A protein surface that mixes acidic, basic and aromatic side chains poses a chemical problem: a partner must cover the nonpolar parts without stranding charges or forcing like charges together. The target here, phage tail tube protein FII from Hyphomicrobiales (possibly a single domain of it), presents such a surface, largely on β-strands.

Target sequence: MDAVKIGQLTNAEVYLNDNRCVGRFKSIDVPKLEYETVKHASLGMVAELEVPSRQLKSMKGKGDSQWLDPDVTALFSVPNRAVSLTLDGYTDIFGPDGLIIEQGFRCTWHLTMLVGSNDAGSIKFGNDFKGAFEYSALRFVERNSRNPIPTREVDVMAQINRANGIDVWPTY

The starting design is a helical minibinder of 83 residues: SEEYEKMSMRELLRLMEEAVDRLDEETFYKLKDAFSRSRFYYLRTGKPRYGPPYTDEEFEELDEEDVRIMKRFLKKRAAARNQ

Predicted structure:
């Protein structure tokens, strides 16, 4: 077992469209890529075998909001609308023993989310405007603050999957 | 405002809190926009747009203060809207 390192953007200031600040996330996970599967039935098989394809299906993740402007929450009530957020913060790297301080870095995320596709349902905010949430995204771009080339660029609609400007796809 | 764009993050936070005290939403958002652009510039370049560089501890302190002020603003705004 090599310990899985999990990236989270922390203390992220959230911007809507034109850099208007609308929130702060305590943390938000790097989205997990989900690929379409294809069914494969070999001669003589009773059941189909599902194997991953290079076709991106979706991106999903979790987060924890410190605050989100209630006016923005209303945007998530409009069905079939894409909401584009820019997040600026610090990416923390977690190993098996917790936070690995020396591996963290400052970065910017661009996320395009589908409104109404939140698998955890509506984000519920109490009097202090915070809460745990799950998200689905169509586009994810991660930039290091000191590097003009995105460290990650994933786009479900355009079928883009790049790391540091280089196409990365599952090999089979 | 262009004058806000040249202020330090710390000065902007002070003015933001004053705007919260009088519930001046228009001024508050202009100050917040300037603060957010200054924060964004720092995150992208490692340098403040104006003034001396911050340590990482100072930057975290400014981020925490921003959250506190924003929560105060949202609570006062919500209370005013329910009047």
């Amino acid at each position: 077992m090599d310990a899985v390192k999990i990236g989270q953007l922390t203390n992220a200031e959230v911007y809507l469209n034109d850099n208007r600040c609308v929130g702060r996330f305590k943390s938000i996970d790097v989205p997990k890529l989900e690929y379409e599967t294809v069914k494969h039935a070999s001669l003589g098989m009773v059941a189909e075998l599902e194997v991953p394809s290079r076709q991106l299906k979706s991106m999903k993740g979790k987060g924890d909001s410190q605050w989100l402007d209630p006016d923005v929450t209303a945007l998530f009530s409009v069905p079939n609308r894409a909401v584009s957020l820019t997040l600026d913060g610090y990416t923390d790297i977690f190993g098996p023993d917790g936070l690995i301080i020396e591996q963290g870095f400052r970065c910017t995320w661009h996320l395009t989310m589908l409104v109404g596709s939140n698998d955890a349902g509506s984000i519920k905010f109490g009097n202090d405007f915070k809460g745990a949430f799950e998200y689905s995204a169509l586009r994810f771009v991660e930039r290091n603050s000191r590097n003009p080339i995105p460290t990650r660029e994933v786009d479900v609609m355009a079928q883009i999957n790049r790391a540091n400007g280089i196409d990365v796809w599952p090999t089979y | 405002s262009e004058e806000y764009e040249k202020m330090s993050m710390r000065e902007l936070l002070r003015l933001m809190e004053e705007a919260v005290d009088r519930l001046d939403e228009e001024t508050f958002y202009k100050l917040k926009d300037a603060f957010s652009r200054s924060r964004f510039y720092y995150l992208r370049t490692g340098k403040p747009r104006y003034g001396p560089p911050y340590t990482d501890e100072e930057f975290e302190e400014l981020d925490e203060e921003d959250v506190r002020i924003m929560k105060r603003f949202l609570k006062k705004r919500a209370a005013a809207r329910n009047q």

All structures and effects on binding are computed, and none is measured. Each round mutates the template, meaning the best design so far. Initially, the binder's helix 3 lies by target Glu13, Cys21 and Arg24, while its helix 4 runs past target Gln66, Trp67, Asp69 and Asp71.

Problem. Following Arg44→Tyr in helix 3, how does the binder compare with the template?

Solution. It is predicted to bind worse. Binder Arg44 has no lasting contact with the target, and the tyrosine variant cannot be placed reliably, so the contacts leave the decline unexplained.

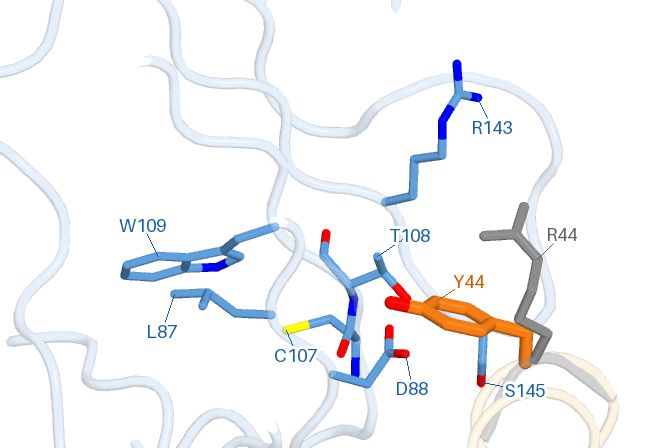
Arg44→Tyr is overlaid on the template's pose near target Asp88, Thr108 and Arg143, with the old side chain gray, the new one orange and target residues blue. Here and below, any dashes link polar atoms that lie close in one sampled model; the text goes by what most predictions agree on, which may be fewer bonds.

Problem. Is binding impaired by Tyr42→His/Leu43→Ile/Arg44→Phe/Asp56→Tyr?

Solution. Yes, predicted binding is severely impaired. None of these binder positions, three in helix 3 and one in helix 4, engages the target consistently beforehand. The variant's placement is uncertain, and no single mutation can be blamed.

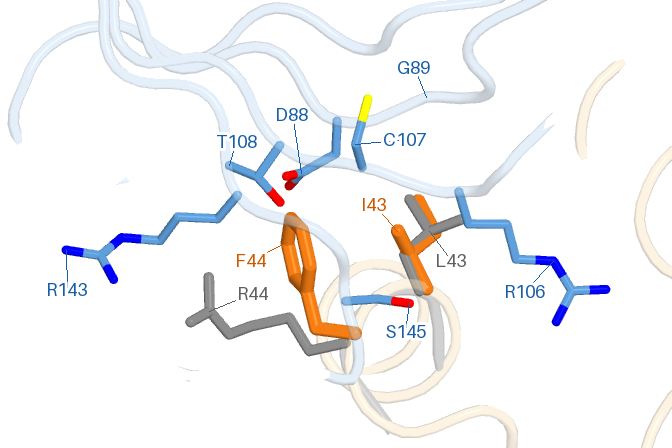
Arg44→Phe and Leu43→Ile are overlaid on the template's pose near target Asp88, Gly89 and Arg106.

Problem. If helix 4 carried Val67→Tyr, would binding get stronger?

Solution. No, it is expected to stay about the same. Valine rests against target Gln66. With tyrosine the binder docks differently, the ring meeting target Tyr90, Ile101, Gly104 and Phe105 while the residue hydrogen-bonds to target Asp92. This alternative arrangement offers no advantage, and the template stays.

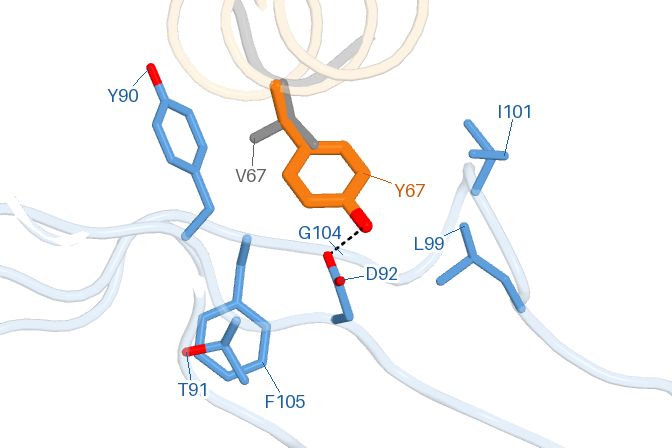
Val67→Tyr is shown near target Tyr90, Asp92 and Phe105, with the old binder overlaid on the new pose.

Problem. Does the Thr45→Lys version improve on the template?

Solution. No, computed binding declines. Binder Thr45, in helix 3, has no regular target partner, and the lysine variant finds no dependable pose. The contacts offer no reason.

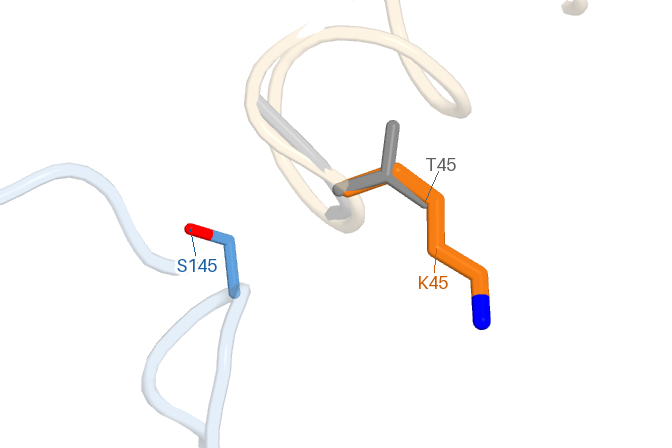
Thr45→Lys is overlaid on the template's pose near target Ser145.

Problem. Is the Ser36→Asp variant a weaker or stronger partner?

Solution. Weaker, the prediction suggests. Binder Ser36, in helix 3, nestles against target Glu13 and hydrogen-bonds to it. Aspartate would replace a hydrogen-bond donor with a negative charge beside another negative charge. That repulsion is an inference, since the variant has no trustworthy pose.

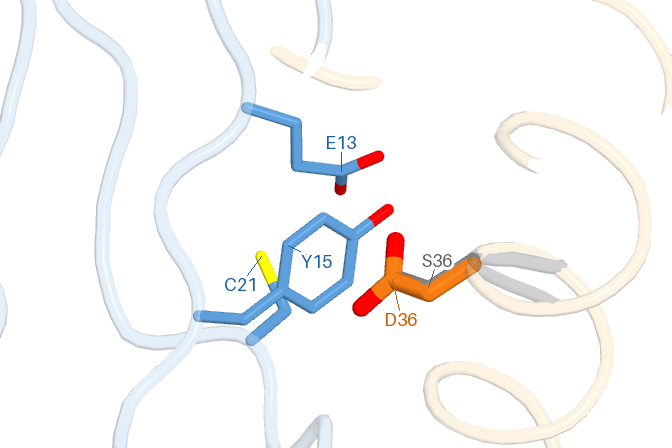
Ser36→Asp is overlaid on the template's pose near target Glu13, Tyr15 and Cys21.

Problem. After Arg44→Gln/Thr45→Tyr/Leu74→Gly/Arg81→Tyr, how does the binder compare?

Solution. Its modelled binding is worse, and its position is uncertain. Binder residues 44 and 45 have no stable contacts to lose. In helix 4, however, Leu74 covers target Trp67 and Asp69, and Arg81 forms a salt bridge with target Asp71. Glycine removes the covering side chain and tyrosine removes the charge; either could contribute.

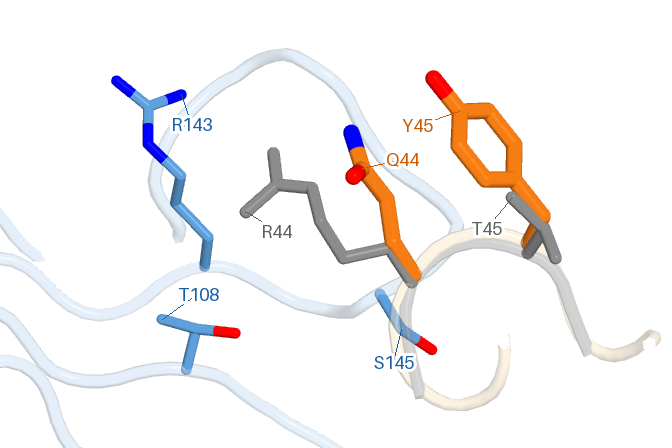
Arg44→Gln and Thr45→Tyr are overlaid on the template's pose near target Thr108, Arg143 and Ser145.

Problem. Does Lys71→Leu, in helix 4, impair binding?

Solution. Not at all; predicted binding is enhanced. Lysine only grazes target Asp128, whereas leucine settles against both that residue and target Trp67. A nonpolar side chain probably suits the neighboring indole ring better than a charged one. This variant becomes the template.

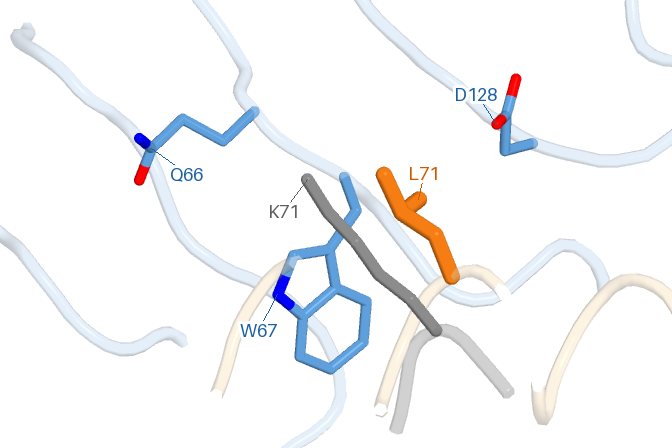
Lys71→Leu is shown with target Gln66, Trp67 and Asp128.

Problem. If the binder carried Arg77→Ile, would it hold the target more tightly?

Solution. No, it is predicted to weaken sharply. Binder Arg77, in helix 4, forms salt bridges with target Asp69 and Asp71. Isoleucine cannot pair with either carboxylate, which plausibly explains why the variant lacks a well-defined pose.

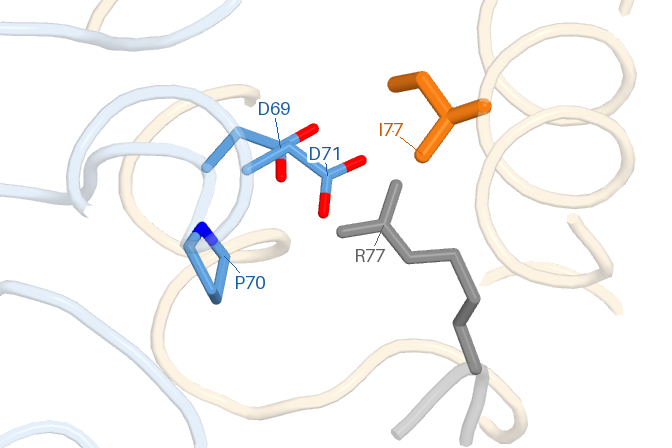
Arg77→Ile is overlaid on the template's pose near target Asp69, Pro70 and Asp71.

Problem. Compared with the template, has the Leu74→Glu version improved binding?

Solution. No, computed binding has declined steeply, with no reliable docking. Leucine lies against target Trp67 and Asp69. Glutamate would bring a carboxylate up to an aromatic ring and another acid, probably sacrificing hydrophobic contact while adding repulsion.

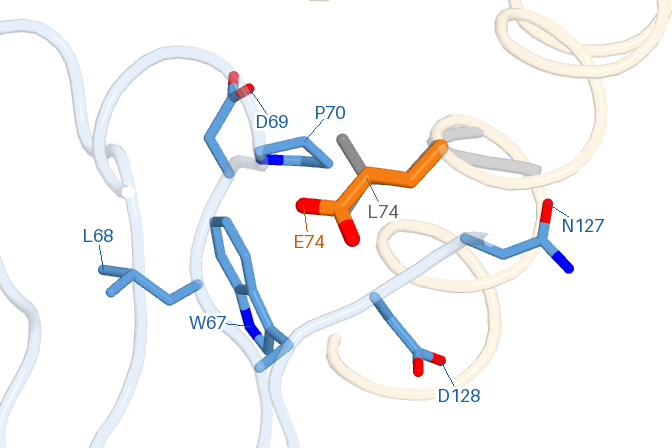
Leu74→Glu is overlaid on the template's pose near target Trp67, Asp69 and Asp128.

Problem. Does Tyr29→Leu/Lys32→Val/Asp33→Asn/Phe40→Met, all in helix 3, make a weaker or stronger partner?

Solution. Stronger, according to the prediction. Binder Lys32 pairs with target Glu13 but sits near the like-charged target Arg24; valine gives up both interactions and contacts target Cys21 and Trp67. Asn33 hydrogen-bonds to the target backbone at Asn19 and Cys21, where aspartate has no steady partner. An amide can donate hydrogen bonds that a carboxylate cannot.

Binder residue 40 moves from target Gly89 and Arg106 to target Glu13 and Asp88, while Leu29 only brushes target Arg20, on which tyrosine rests. The unchanged binder Ser36 gains a hydrogen bond to target Tyr15 and contact with target Cys21. Credit belongs to the set, and all four mutations enter the template.

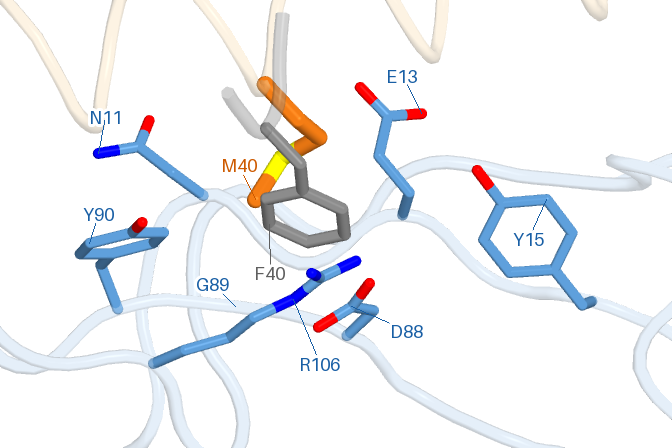
Phe40→Met is shown with target Glu13, Asp88, Gly89 and Arg106.

Problem. Following Val67→Met, how does the binder fare against the template?

Solution. It is expected to bind worse. Methionine keeps valine's contact with target Gln66 and reaches target Trp67 too, while binder Ser36 gains contact with target Glu13. These additions do not explain the decline, but they show that more contact need not mean a better design.

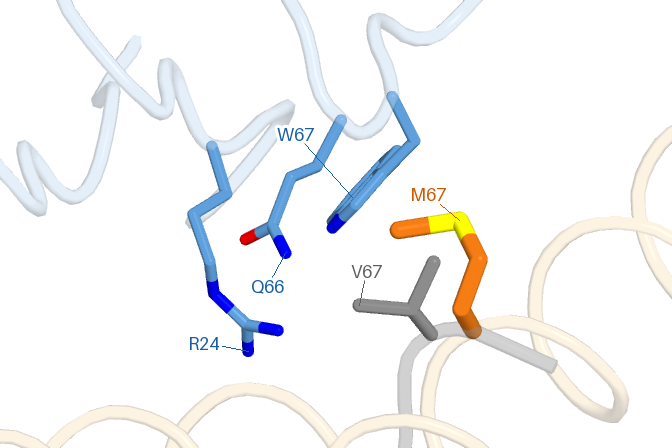
Val67→Met is shown with target Arg24, Gln66 and Trp67.

Problem. Is binding impaired by Arg39→Lys in helix 3?

Solution. Yes, heavily, in the prediction. Arginine hydrogen-bonds to target Asn11, forms a salt bridge with target Glu13 and lies against target Arg24 despite their like charges. With lysine the binder shifts, and residue 39 instead touches target Ala82 and hydrogen-bonds to its backbone. Binder Val32 loses target Cys21 and Trp67, and binder Asn33 loses its bond to target Asn19. Because the charge is unchanged, arginine's broad, flat guanidinium group is probably what matters.

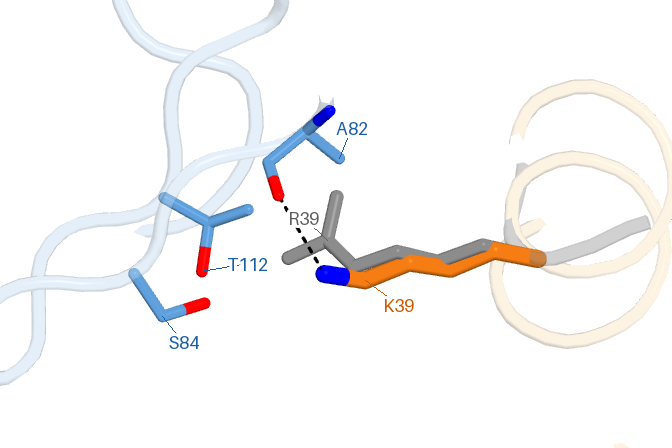
Arg39→Lys is shown near target Ala82, Ser84 and Thr112, with the old binder overlaid on the new pose.

Problem. Would Asn33→Asp/Val67→Met/Met70→His/Lys75→Ala strengthen binding?

Solution. No, modelled binding would weaken greatly. Binder Asp33 merely skims target Cys21, without asparagine's backbone hydrogen bonds. In helix 4, Met67 still meets target Gln66, His70 retains methionine's contact with target Trp67, and Ala75 loses lysine's faint touch on target Phe129. Binder Val32 also leaves target Trp67, and binder Ser36 leaves target Tyr15 and Cys21. The loosened helix 3 is a plausible cause, though the mutations' effects cannot be separated.

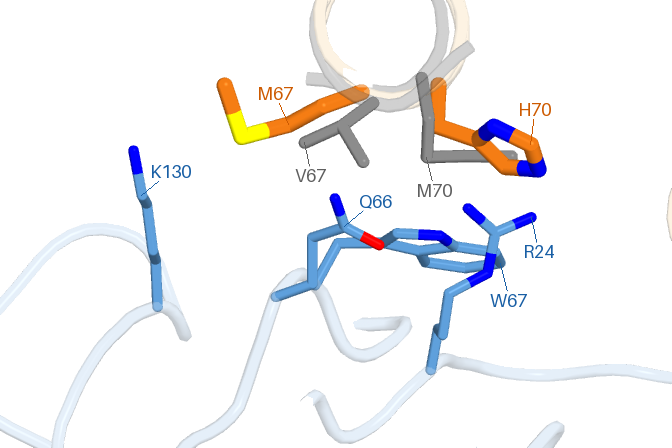
Val67→Met and Met70→His are shown with target Arg24, Gln66 and Trp67.

Problem. Does the Met70→Arg version bind better than the template?

Solution. No, its predicted binding falls dramatically. Methionine lies on target Trp67. With arginine the binder adopts another pose, in which Arg70 pairs with target Asp155, touches target Met157 and approaches the like-charged target Arg139. The guanidinium group may fit poorly at the original site, though these contacts do not establish why.

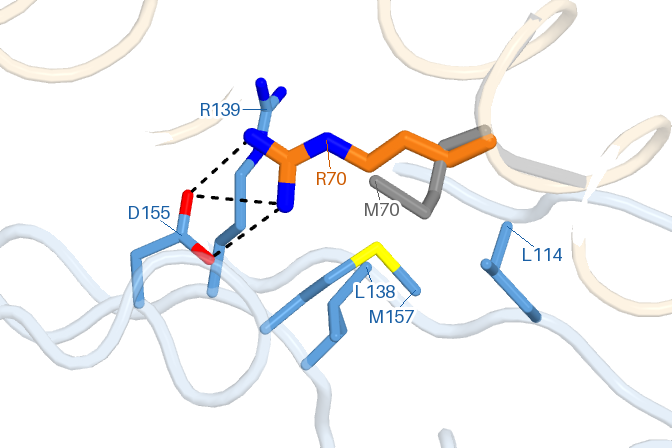
Met70→Arg is shown near target Arg139, Asp155 and Met157, with the old binder overlaid on the new pose.

Problem. Is the Leu74→Phe variant a weaker or stronger partner?

Solution. Stronger, the calculation indicates. In the current template, leucine contacts target Asp69, Pro70 and Phe129. Phenylalanine keeps these and adds target Trp67 and Leu68, so the larger ring seems to fill this mostly nonpolar patch more completely. Binder Arg77 also ceases to sit near the like-charged target Arg20. Phe74 joins the template.

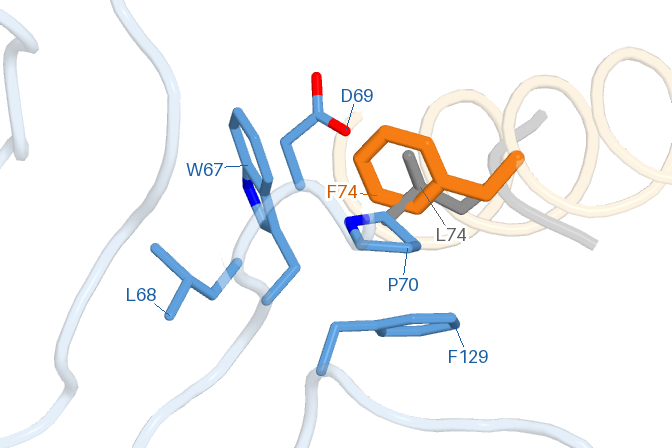
Leu74→Phe is shown with target Trp67, Leu68, Asp69, Pro70 and Phe129.

Problem. Following Leu29→Tyr/Phe35→Tyr/Arg44→Gln/Met70→Lys, how does the binder compare?

Solution. It is predicted to bind better. Where leucine only brushes target Arg20, the restored Tyr29 rests on it and hydrogen-bonds to target Asp69. Binder residue 35 remains in marginal contact with target Arg24. Binder Arg44 by now pairs with target Asp88 but presses against the like-charged target Arg106; glutamine gives up the salt bridge and hydrogen-bonds to that arginine. Lys70 keeps methionine's contact with target Trp67 despite the nearby target Arg24, so positive charge is not itself excluded here.

Elsewhere, binder Glu25 gains a salt bridge with target Arg20 while nearing the like-charged target Asp69. Binder Met40 loses target Glu13, and binder Asp63 loses its salt bridge with target Arg24. No mutation earns individual credit, and all four are carried forward.

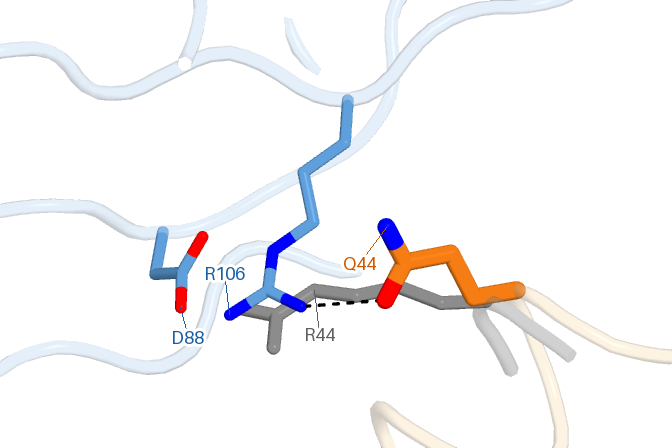
Arg44→Gln is shown with target Asp88 and Arg106.

Problem. Does Phe74→Ala impair binding?

Solution. Yes, computed binding is impaired. Of the patch formed by target Trp67, Leu68, Asp69, Pro70 and Phe129, alanine reaches only Pro70. Binder Val32 also loses target Trp67. Gains elsewhere, including binder Val67 touching target Trp67 and binder Asp63 pairing again with target Arg24, apparently cannot replace the ring.

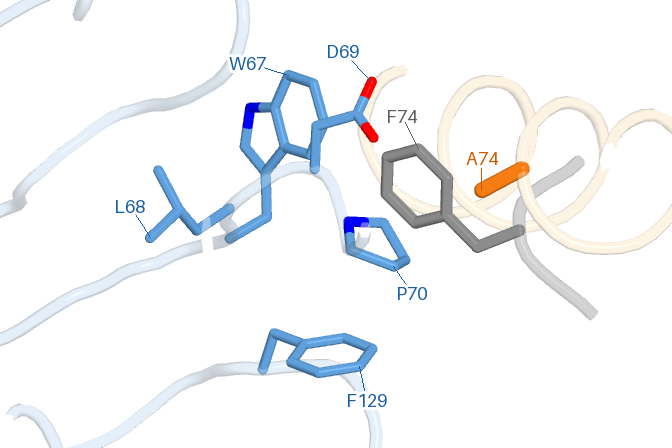
Phe74→Ala is shown with target Trp67, Leu68, Asp69, Pro70 and Phe129.

The best design overall is the template made by Leu29→Tyr/Phe35→Tyr/Arg44→Gln/Met70→Lys. Its interface is modelled with confidence, and its predicted binding is far better than that of the start, from which it differs by Lys32→Val/Asp33→Asn/Phe35→Tyr/Phe40→Met/Arg44→Gln/Met70→Lys/Lys71→Leu/Leu74→Phe.

Final sequence: SEEYEKMSMRELLRLMEEAVDRLDEETFYKLVNAYSRSRMYYLQTGKPRYGPPYTDEEFEELDEEDVRIKLRFFKKRAAARNQ

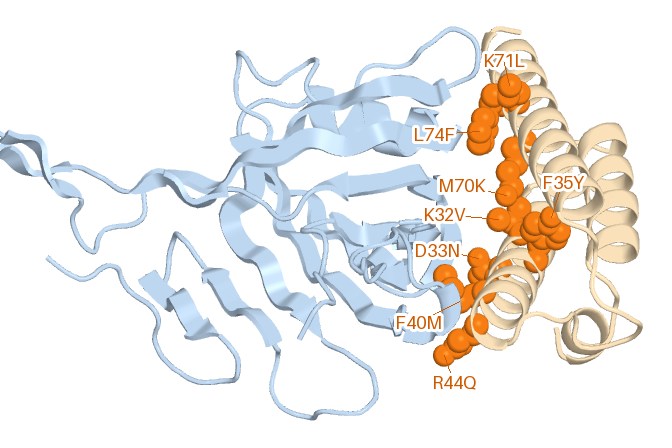
The whole final complex shows the target in pale blue and the binder in pale orange, with side chains that differ from the start as orange spheres.

On binder helix 4, the predictions favor nonpolar cover for the target's Trp67 and Phe129 region: phenylalanine at 74 and leucine at 71. Beside these, they favor arginine at 77 for target Asp69 and Asp71, with binder Arg81 also pairing with the latter and binder Asp66 with target Arg24.

On helix 3, they favor arginine at 39 for target Asn11 and Glu13, and serine at 36 for target Glu13 and Tyr15. Supported only in combination are binder Val32 against target Cys21 and Trp67, binder Asn33 for the target backbone, binder Tyr29 for target Arg20 and Asp69, and binder Met40 and Gln44 beside target Arg106.

The predictions disfavor acids at binder positions 36 and 74, a small side chain at 74, loss of the charge at 77, lysine at 39 or 45, arginine at 70, methionine at 67 and tyrosine at 44.